Stepwise redesign of a minibinder against a Mor transcription activator family protein

A phenylalanine, set in a loop between two helices, is the most distinctive residue of this site. The target is a Mor transcription activator family protein from Eubacteriales, possibly one domain of it, and the binder is a 90-residue minibinder. Nothing here was measured at the bench: the structures and the verdicts on binding are all a model's computed predictions.

Target sequence: MDKNNKSESLNGVYGTICEIIGFENTVKLYNQMKGSQINFPTRLYSKEYVALEAEKTYDGSSDSLNKIATEYNYSERTIRKLLKKKNEEE
Starting binder: SYTEEVFRFTAQAEGKTIPVEATLVRDKNGNVVDIIVEAESKAGKVESEPVNREALRGRSPKEIQAVVNALTVLTVGEILELEKAAEAAQ

In silico complex, binder last:
């Protein structure tokens, strides 16, 4: 079995994770999530960080706004507010 | 030419509060080239296993967040096993 075939046979996020942490650790992850509940904050990027990155990449279109919101796990409304607030403070 | 961006938080698991530190190593262009997650308890300190740096190249912010979350689950899971082993030895 090729490791590429193992990665490609996995659903979505597990495929990406498998490429980065390896198949053995992906299986351990799956089993850990079945065996116990581990709770922690999952949103890595702060609003301040996202405001700066959004300013660099936002082109004014709805598609751009949606992409930024999805990539950083915030709502489009929040991203729009961050961009508006940034402009007013400058 | 590498920078380190450090995120500190806690995980809640099996009635325990476990300090966690996630480090993103970035190149001069802002690309994440390494991810290290460390968890600590009275039983010991656990650092995540090395990631496939080549597979990490070019990953989106959302994908990077998914890897940090996966490494957090694995690393906290190992801390929980260390605590169980320490308690059984008493």
């Amino acid at each position: 079995m090729d490791k590429n075939n193992k990665s490609e046979s996995l659903n979505g996020v597990y495929g990406t994770i498998c490429e980065i942490i390896g198949f053995e650790n992906t299986v351990k992850l799956y089993n850990q999530m079945k065996g116990s509940q581990i709770n922690f904050p999952t949103r890595l990027y702060s609003k301040e960080y996202v405001a700066l990155e959004a300013e660099k990449t936002y082109d004014g279109s709805s598609d751009s706004l949606n992409k930024i919101a999805t990539e950083y796990n915030y709502s489009e409304r929040t991203i729009r507010k961050l961009l508006k607030k940034k402009n007013e403070e400058e | 030419s590498y920078t380190e961006e450090v995120f500190r938080f806690t995980a809640q698991a099996e009635g325990k509060t476990i300090p966690v530190e996630a480090t993103l190593v970035r190149d001069k262009n802002g690309n994440v080239v390494d991810i290290i997650v460390e968890a600590e308890s009275k039983a010991g300190k656990v650092e995540s296993e090395p990631v496939n740096r080549e597979a990490l190249r070019g990953r989106s912010p959302k994908e990077i967040q998914a890897v940090v979350n996966a490494l957090t689950v694995l690393t906290v899971g190992e801390i929980l096993e260390l605590e169980k082993a320490a308690e059984a030895a008493q």

The phenylalanine is the target's Phe40, and the loop around it runs from Ser36 to Ser46. In the starting model the binder's first strand reached it through Phe9, while Asn69, Thr72 and Val73 approached from binder helix 1. Further along that helix, Ala70, Leu71 and Leu74 faced the target's helices, around Ile17, Ile21 and Leu29. A binder loop, residues 49 to 59, covered Ile20. Each step below was compared with the reference, meaning the best design so far, and replaced it only if predicted to bind better.

1. The first mutations were p.Ile64Val and p.Ala70Ile, both in binder helix 1. Ile64 only grazed the target's Tyr45, whereas Ala70 packed against Ile17 and Leu29. Computed p.Ile64Val with p.Ala70Ile vs. the reference: strongly negative for binding. The reference stayed. The model could not place the new complex reliably, so no new contacts can be read. Isoleucine's extra bulk at 70 may have been too much for a spot filled by alanine, though the pair was not separated.

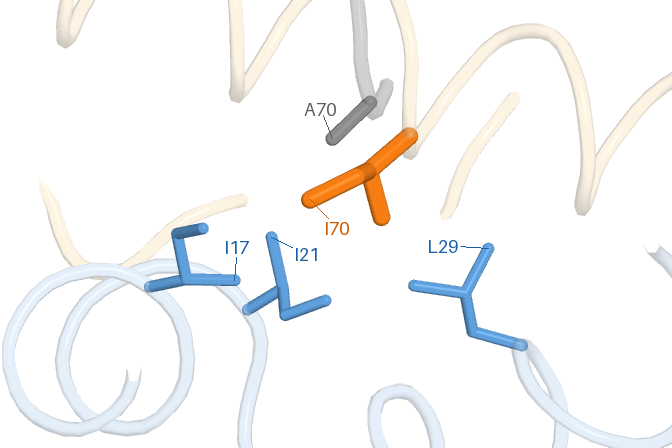
The mutation p.Ala70Ile near target residues Ile17, Ile21 and Leu29, with the old side chain in gray, the new one in orange and the target in blue. Throughout, dashed lines are the polar contacts of just the one model drawn; the discussion ignores those that don't recur across predictions.

2. Next came p.Thr72Phe and p.Val73Ser, neighbours in helix 1. Thr72 packed on the target's Phe40; Val73 touched Leu29, Gln32 and Phe40. The model said this pair would greatly weaken the interface with the target, and the reference was kept. No trustworthy placement came back. Serine is smaller and more polar than valine, which probably suited the greasy surface of Leu29 and Phe40 poorly; the share due to Phe72 is unknown.

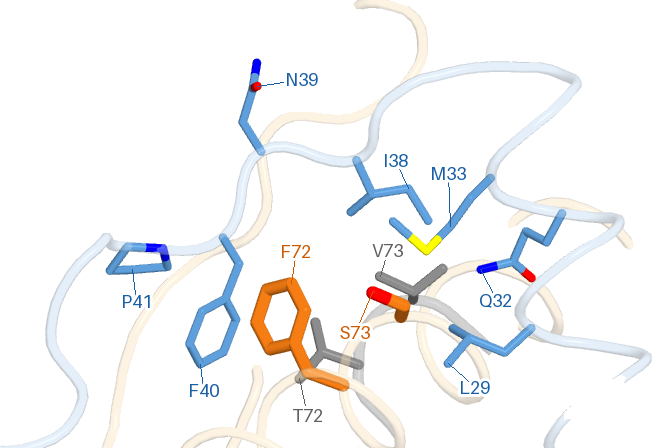
The mutations p.Val73Ser and p.Thr72Phe beside target residues Leu29, Gln32, Met33, Ile38, Asn39, Phe40 and Pro41.

3. It was p.Ala55Tyr, in the binder loop, and p.Glu63Leu, in helix 1, that were evaluated next. Ala55 had packed on the target's Glu19 and Ile20, and Glu63 on Thr16. The resulting binder was predicted to be about as tight as the reference, which therefore stayed. Tyr55 kept Glu19 but lost Ile20, while Leu63 held Thr16 and added Ile20. The binder's Asn69 side chain gained a hydrogen bond to the backbone of Thr42, but Arg59, Ala70 and Leu71 each lost a hydrophobic contact. Gains and losses may simply have cancelled.

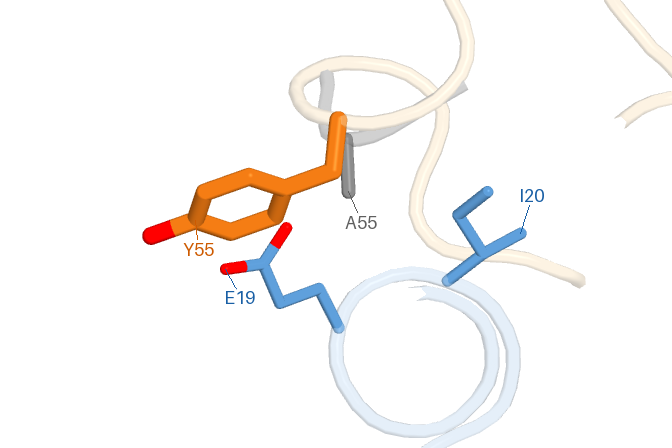
The mutation p.Ala55Tyr near target residues Glu19 and Ile20.

4. The mutations p.Leu24Tyr, in strand 2, and p.Ile64Ala, in helix 1, touched the edge of the site: Leu24 brushed the target's Leu44, and Ile64 brushed Tyr45. Flagged as probably looser than the reference, by a plain margin, the pair was dropped. Tyr24 packed on Leu44 and Tyr45, but Ala64 had no lasting contact. Binder Pro61 lost its backbone hydrogen bond to Tyr45, and Leu71 came away from Ile21. The new aromatic contact apparently did not repay those losses.

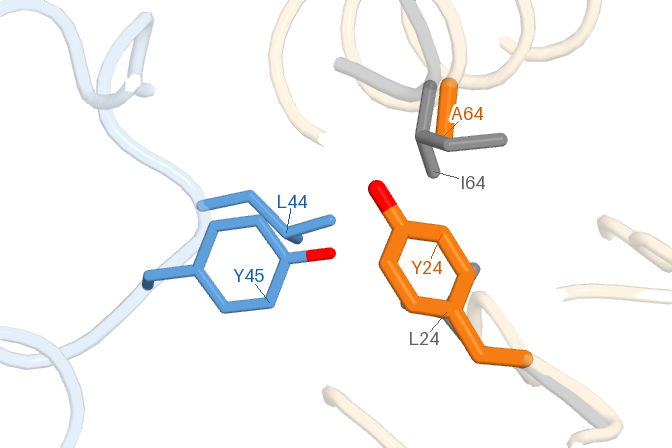
The mutations p.Leu24Tyr and p.Ile64Ala beside target residues Leu44 and Tyr45.

5. Two alanines were changed together, p.Ala55Ile in the loop and p.Ala70Gln in helix 1. Ala55 packed on the target's Glu19 and Ile20, Ala70 on Ile17 and Leu29. The double variant was expected to bind the target much less tightly than the reference, which remained in place. The new arrangement was too uncertain to interpret. Glutamine is both larger and more polar than alanine, a likely poor match for Ile17 and Leu29, but Ile55 may have contributed.

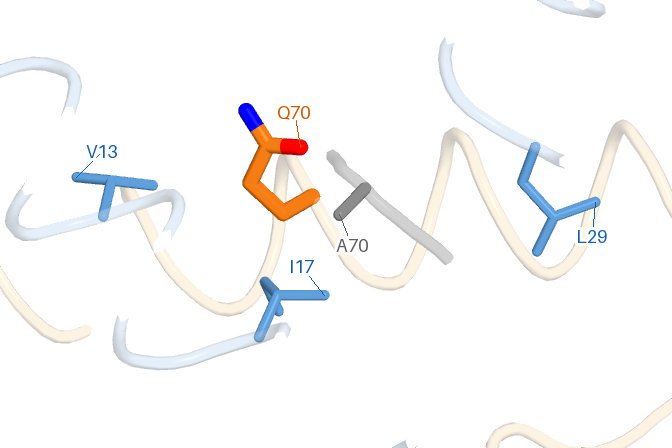
The mutation p.Ala70Gln near target residues Val13, Ile17 and Leu29.

6. In helix 1, p.Asn69Leu and p.Leu74Glu were tried together. Asn69 packed on the target's Phe40, and Leu74 on Asn25, Lys28 and Leu29. Introducing the two mutations sharply decreased the predicted affinity for the target, and the reference was retained. The model settled on no dependable pose. A charged glutamate in place of leucine probably gave up hydrophobic contact with Leu29, even with Lys28 nearby; the effect of Leu69 cannot be told apart.

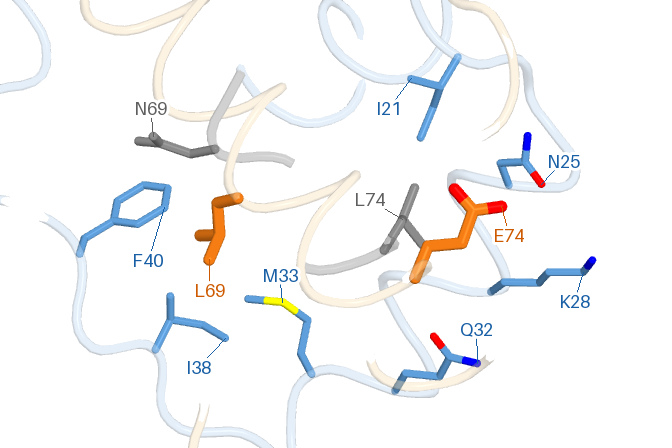
The mutations p.Leu74Glu and p.Asn69Leu near target residues Ile21, Asn25, Lys28, Gln32, Met33, Ile38 and Phe40.

7. This step paired p.Gln65Tyr with p.Val73Ile, again in helix 1. The Gln65 side chain hydrogen-bonded to the backbone of the target's Thr42 and Leu44 and packed on Thr42, Arg43 and Leu44. Val73 sat on Leu29, Gln32 and Phe40. Computed p.Gln65Tyr with p.Val73Ile vs. the reference: plainly negative for binding, so neither was kept. Tyr65 retained the bond to Thr42 but not the one to Leu44, and left Arg43. Ile73 kept its contacts and added Met33 and Ile38. The lost polar contact at 65 may have outweighed the wider hydrophobic contact at 73.

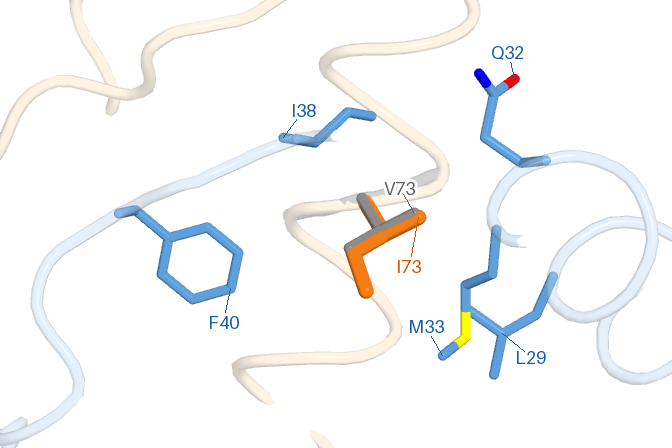
The mutation p.Val73Ile beside target residues Leu29, Gln32, Met33, Ile38 and Phe40.

8. Here p.Ala13Arg, in strand 1, joined p.Ala55Leu in the loop. Ala13 packed on the target's Ile38, and Ala55 on Glu19 and Ile20. The model said the pair would weaken the interface with the target by a large margin; the reference was unchanged. Neither new side chain could be located with confidence. A long, charged arginine was probably a poor replacement for a small alanine against Ile38, but Leu55 was not tested alone.

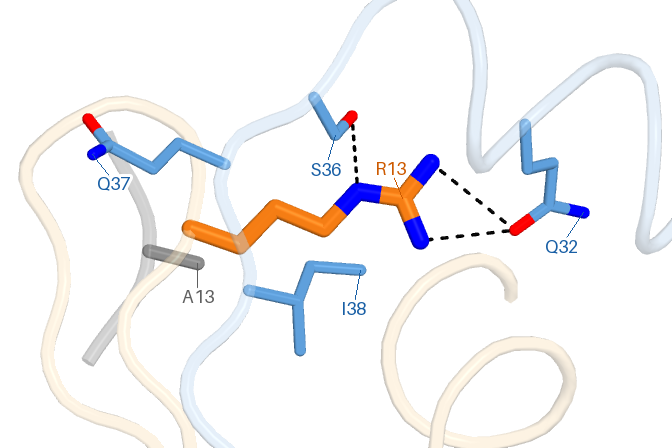
The mutation p.Ala13Arg near target residues Gln32, Ser36, Gln37 and Ile38.

9. It was p.Asn52Arg, in the loop, and p.Asn69Tyr, in helix 1, that were evaluated together. Asn52 made a backbone-to-backbone hydrogen bond with the target's Ile20 and packed on it; Asn69 packed on Phe40. The resulting binder was predicted to be plainly tighter than the reference, and both mutations were carried forward. Arg52 kept the contacts of Asn52. Tyr69 packed on Phe40 and Leu44, and its side chain hydrogen-bonded to the backbone of Pro41, Arg43 and Leu44. Binder Glu5 now reached Tyr49, Phe9 reached Leu44, and Gln65 gained Tyr45 while losing its bond to Thr42. Tyrosine's mix of aromatic ring and hydroxyl probably suited this loop, though Arg52 may also have helped.

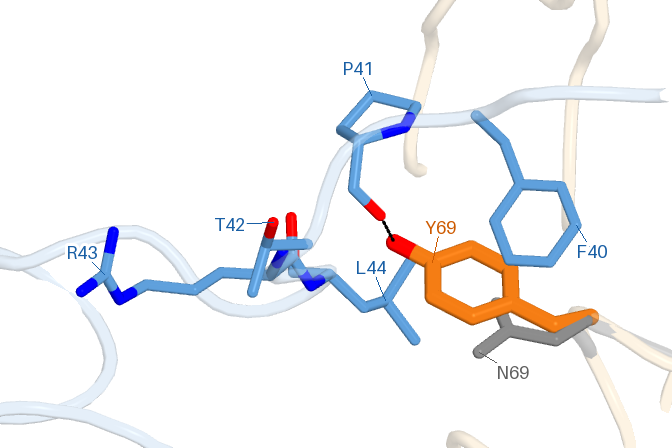
The mutation p.Asn69Tyr beside target residues Phe40, Pro41, Thr42, Arg43 and Leu44.

10. From the new reference, p.Arg52Trp was combined with p.Ala70Lys. Arg52 bonded through its backbone to the target's Ile20 and packed on it, while Ala70 still packed on Ile17 and Leu29. Flagged as probably much looser than the reference, the pair was set aside. No reliable contacts emerged. A long, charged lysine facing Ile17 and Leu29 is a likely cause, with the part played by Trp52 unresolved.

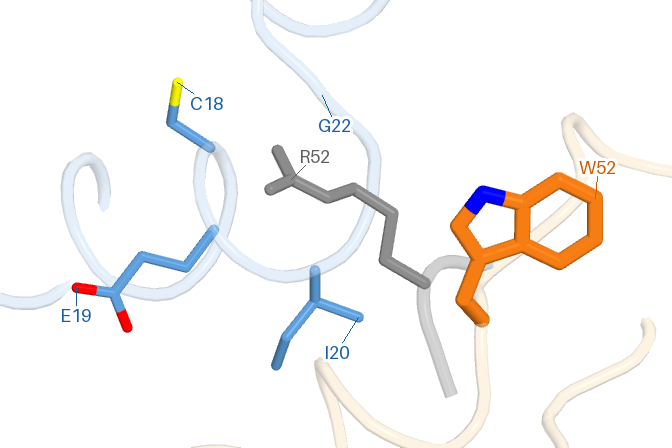
The mutation p.Arg52Trp, laid onto the earlier design's pose, near target residues Cys18, Glu19, Ile20 and Gly22.

11. The mutations p.Glu49Phe, in the loop, and p.Pro61Ala, at the start of helix 1, came next. Glu49 hydrogen-bonded to the target's Asn25. Pro61 made a backbone hydrogen bond to Tyr45 and packed on Tyr45, Glu71 and Tyr72. The double variant was expected to bind the target less tightly than the reference, by a plain margin, and was not kept. Phe49 packed on Ile21 and Asn25. Ala61 kept all its contacts and added a backbone hydrogen bond to Glu71. Val73 gained Met33, but Ala55 lost Glu19. Phenylalanine cannot replace glutamate's side-chain hydrogen bond, which may explain the drop.

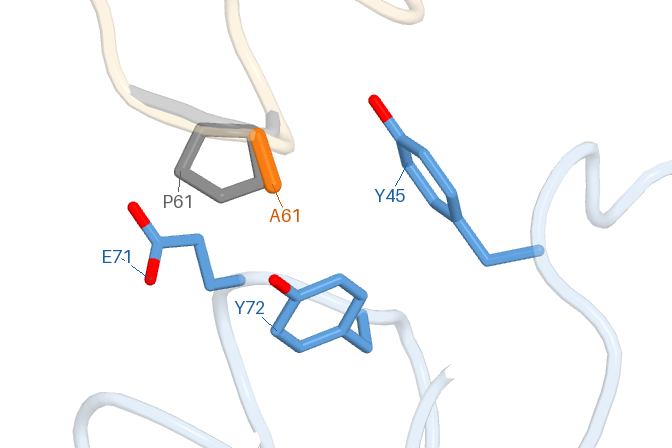
The mutation p.Pro61Ala near target residues Tyr45, Glu71 and Tyr72.

12. Then p.Glu14Gln, in a loop, was paired with p.Ala70Leu. Glu14 merely skimmed the target's Gln37; Ala70 packed on Ile17 and Leu29. Introducing both mutations greatly decreased the predicted affinity for the target, so the reference stood. The pose was again unresolved. Leucine is hydrophobic but larger than alanine, so size at 70 is a plausible problem, with Gln14 not excluded.

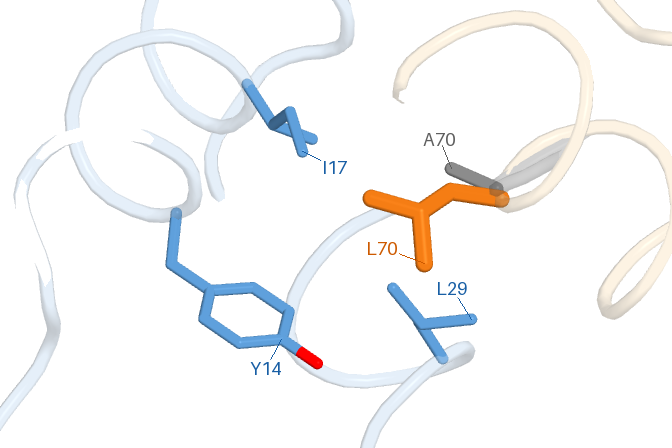
The mutation p.Ala70Leu beside target residues Tyr14, Ile17 and Leu29.

13. Strand 1 received p.Phe9Met and p.Ala11Gly. Phe9 packed on the target's Phe40, Pro41 and Leu44, and Ala11 lightly touched Ile38 and Asn39. Computed p.Phe9Met with p.Ala11Gly vs. the reference: strongly negative for binding. The reference was kept, and the model offered no firm placement. Methionine lacks the aromatic ring that had faced Phe40 and Pro41, a probable loss, while glycine may have made the strand more flexible.

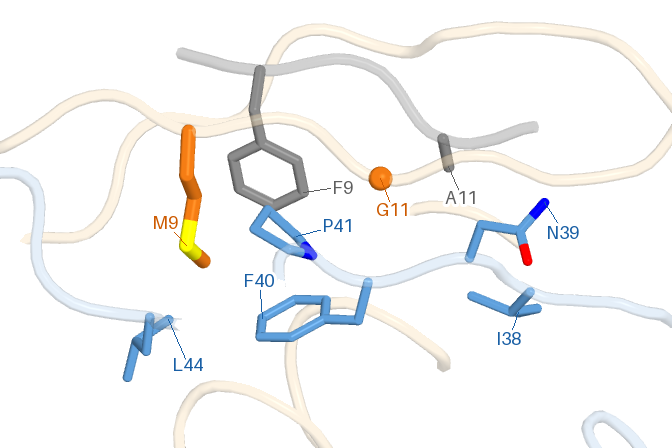
The mutations p.Phe9Met and p.Ala11Gly near target residues Ile38, Asn39, Phe40, Pro41 and Leu44.

14. This step tested p.Gln65Ile and p.Tyr69Met in helix 1. The Gln65 side chain hydrogen-bonded to the backbone of the target's Leu44 and packed on Leu44 and Tyr45. Tyr69 packed on Phe40 and Leu44 and hydrogen-bonded to the backbone of Pro41, Arg43 and Leu44. The model said the change would badly weaken the interface with the target, and the reference stayed. No pose was dependable. Neither new side chain can form the lost hydrogen bonds, which probably mattered; the two positions were not separated.

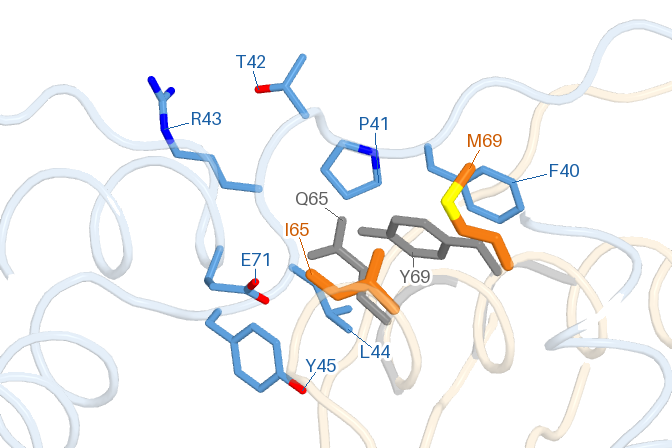
The mutations p.Gln65Ile and p.Tyr69Met beside target residues Phe40, Pro41, Thr42, Arg43, Leu44, Tyr45 and Glu71.

15. It was p.Glu5Tyr, in strand 1, with p.Val73Ile, in helix 1, that was evaluated next. Glu5 packed on the target's Tyr49, and Val73 on Leu29, Gln32 and Phe40. The resulting binder was predicted to be plainly tighter than the reference, and both mutations were carried forward. Tyr5 stayed on Tyr49, and Ile73 added Met33. Binder Arg26 gained a salt bridge with Glu53, while Tyr69 lost its bond to the backbone of Arg43. Larger side chains at both positions may have filled the interface better, but their shares are unknown.

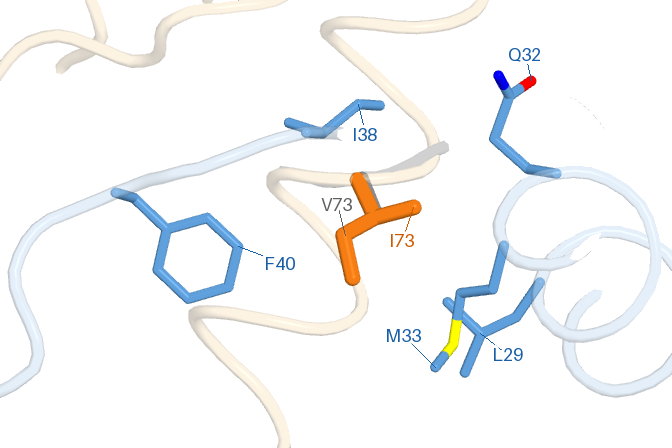
The mutation p.Val73Ile near target residues Leu29, Gln32, Met33, Ile38 and Phe40.

16. The mutations p.Gln12Met, in strand 1, and p.Val67Glu, in helix 1, followed. Gln12 bonded backbone to backbone with the target's Asn39, and Val67 packed on Ile20. Flagged as probably far looser than the reference, the pair was rejected. Met12 kept the backbone bond, but Glu67 held no steady contact, and Leu74 lost Asn25. A charge facing Ile20 is the likelier culprit.

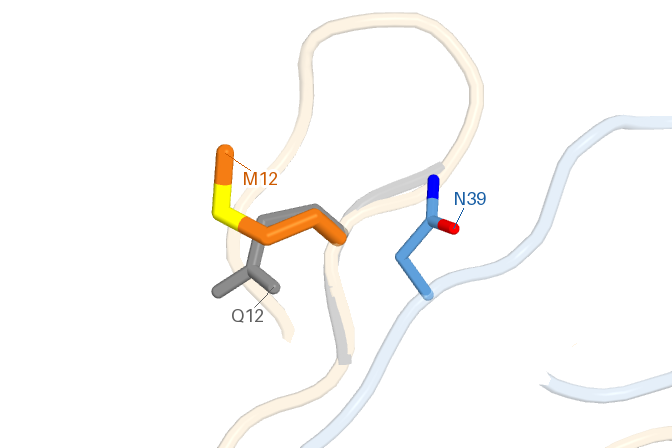
The mutation p.Gln12Met, with the old binder laid onto the new pose, near target residue Asn39.

17. Now p.Ala11Leu, in strand 1, accompanied p.Tyr69Phe. Ala11 brushed the target's Ile38 and Asn39; Tyr69 packed on Phe40 and Leu44 and hydrogen-bonded to the backbone of Pro41 and Leu44. The double variant was expected to bind the target much less tightly than the reference, which was retained. Leu11 packed on Ile38 and Phe40, and Phe69 on Phe40, Pro41 and Leu44, without hydrogen bonds. Phe9 lost Phe40, Ala13 lost Ile38 and Ala55 lost Glu19. The missing hydroxyl at 69 probably hurt, as may crowding by Leu11.

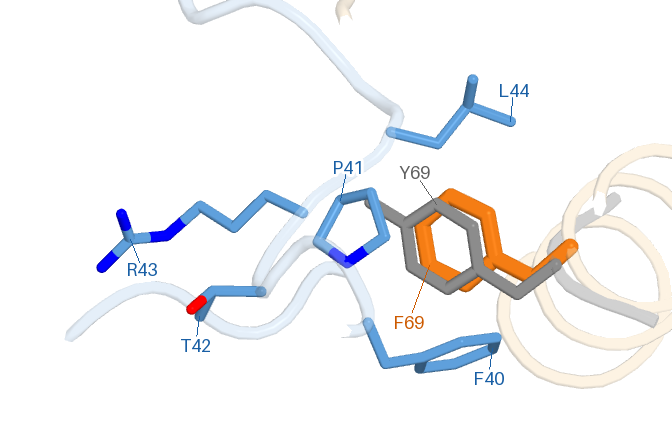
The mutation p.Tyr69Phe beside target residues Phe40, Pro41, Thr42, Arg43 and Leu44.

18. Last came p.Val68Ala and p.Ile73Val in helix 1. Val68 packed on the target's Leu44, and Ile73 on Leu29, Gln32, Met33 and Phe40. Introducing them left the predicted affinity for the target about unchanged, so the reference stayed. Ala68 hardly met Leu44 and Val73 lost Met33, yet Tyr69 regained its bond to the backbone of Arg43. That gain may have offset the smaller side chains.

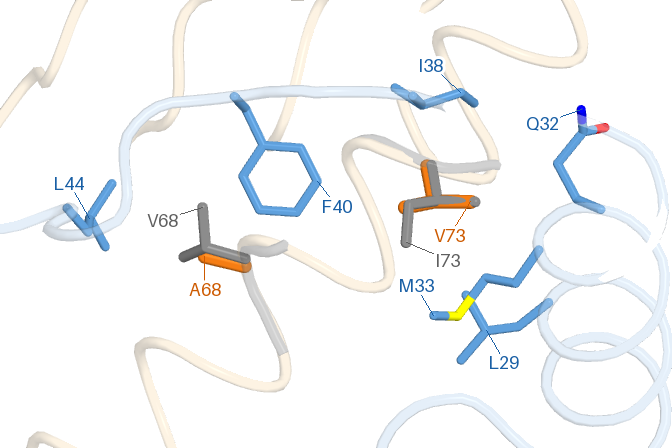
The mutations p.Ile73Val and p.Val68Ala near target residues Leu29, Gln32, Met33, Ile38, Phe40 and Leu44.

The best design was therefore the one from step 15, carrying p.Glu5Tyr, p.Asn52Arg, p.Asn69Tyr and p.Val73Ile. It was predicted to bind far better than the starting binder, with a confidently modelled interface.

Final binder: SYTEYVFRFTAQAEGKTIPVEATLVRDKNGNVVDIIVEAESKAGKVESEPVRREALRGRSPKEIQAVVYALTILTVGEILELEKAAEAAQ

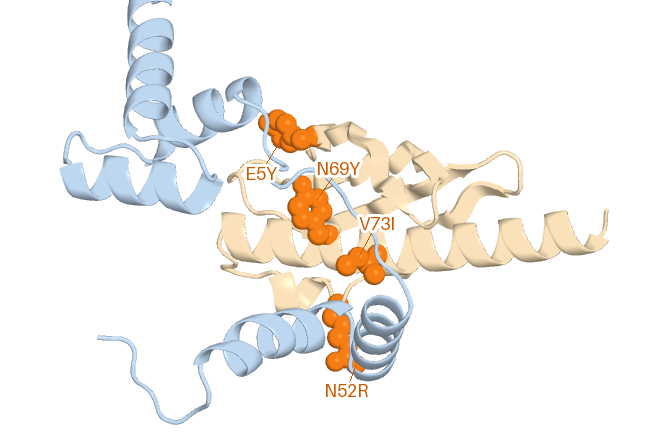
The whole final complex, with the target in pale blue, the binder in pale orange and the side chains that differ from the start as orange spheres.

What this target wants from a binder, as far as the predictions go, is a close hydrophobic fit edged with hydrogen bonds. Around the target's Phe40 loop, they favored an aromatic Phe9 and a Tyr69 that both packs and hydrogen-bonds to the loop's backbone; leucine, methionine and phenylalanine at 69 all appeared in losing pairs. Gln65, which also bonds to that backbone, was best left alone. Position 73 wants a branched aliphatic side chain: isoleucine and valine looked nearly interchangeable, while serine came in a losing pair.

Against the target's helices, position 70 seems to need something as small as alanine. Isoleucine, glutamine, lysine and leucine all fell badly there, though each had a partner mutation. Leu74 and Val67 should probably stay hydrophobic, since glutamate at either came with a large loss, and Ala13 should probably stay small and uncharged. At the rim, charge and polarity have a place: Arg59 pairs with the target's Glu19, Arg26 with Glu53, and Glu49 hydrogen-bonds to Asn25. The predictions thus favor avoiding bulk at 70, charge against the target's isoleucines and leucines, and the loss of side chains that bond to the Phe40 loop. Because every step changed two residues, these lessons remain inferences until single mutations are tested.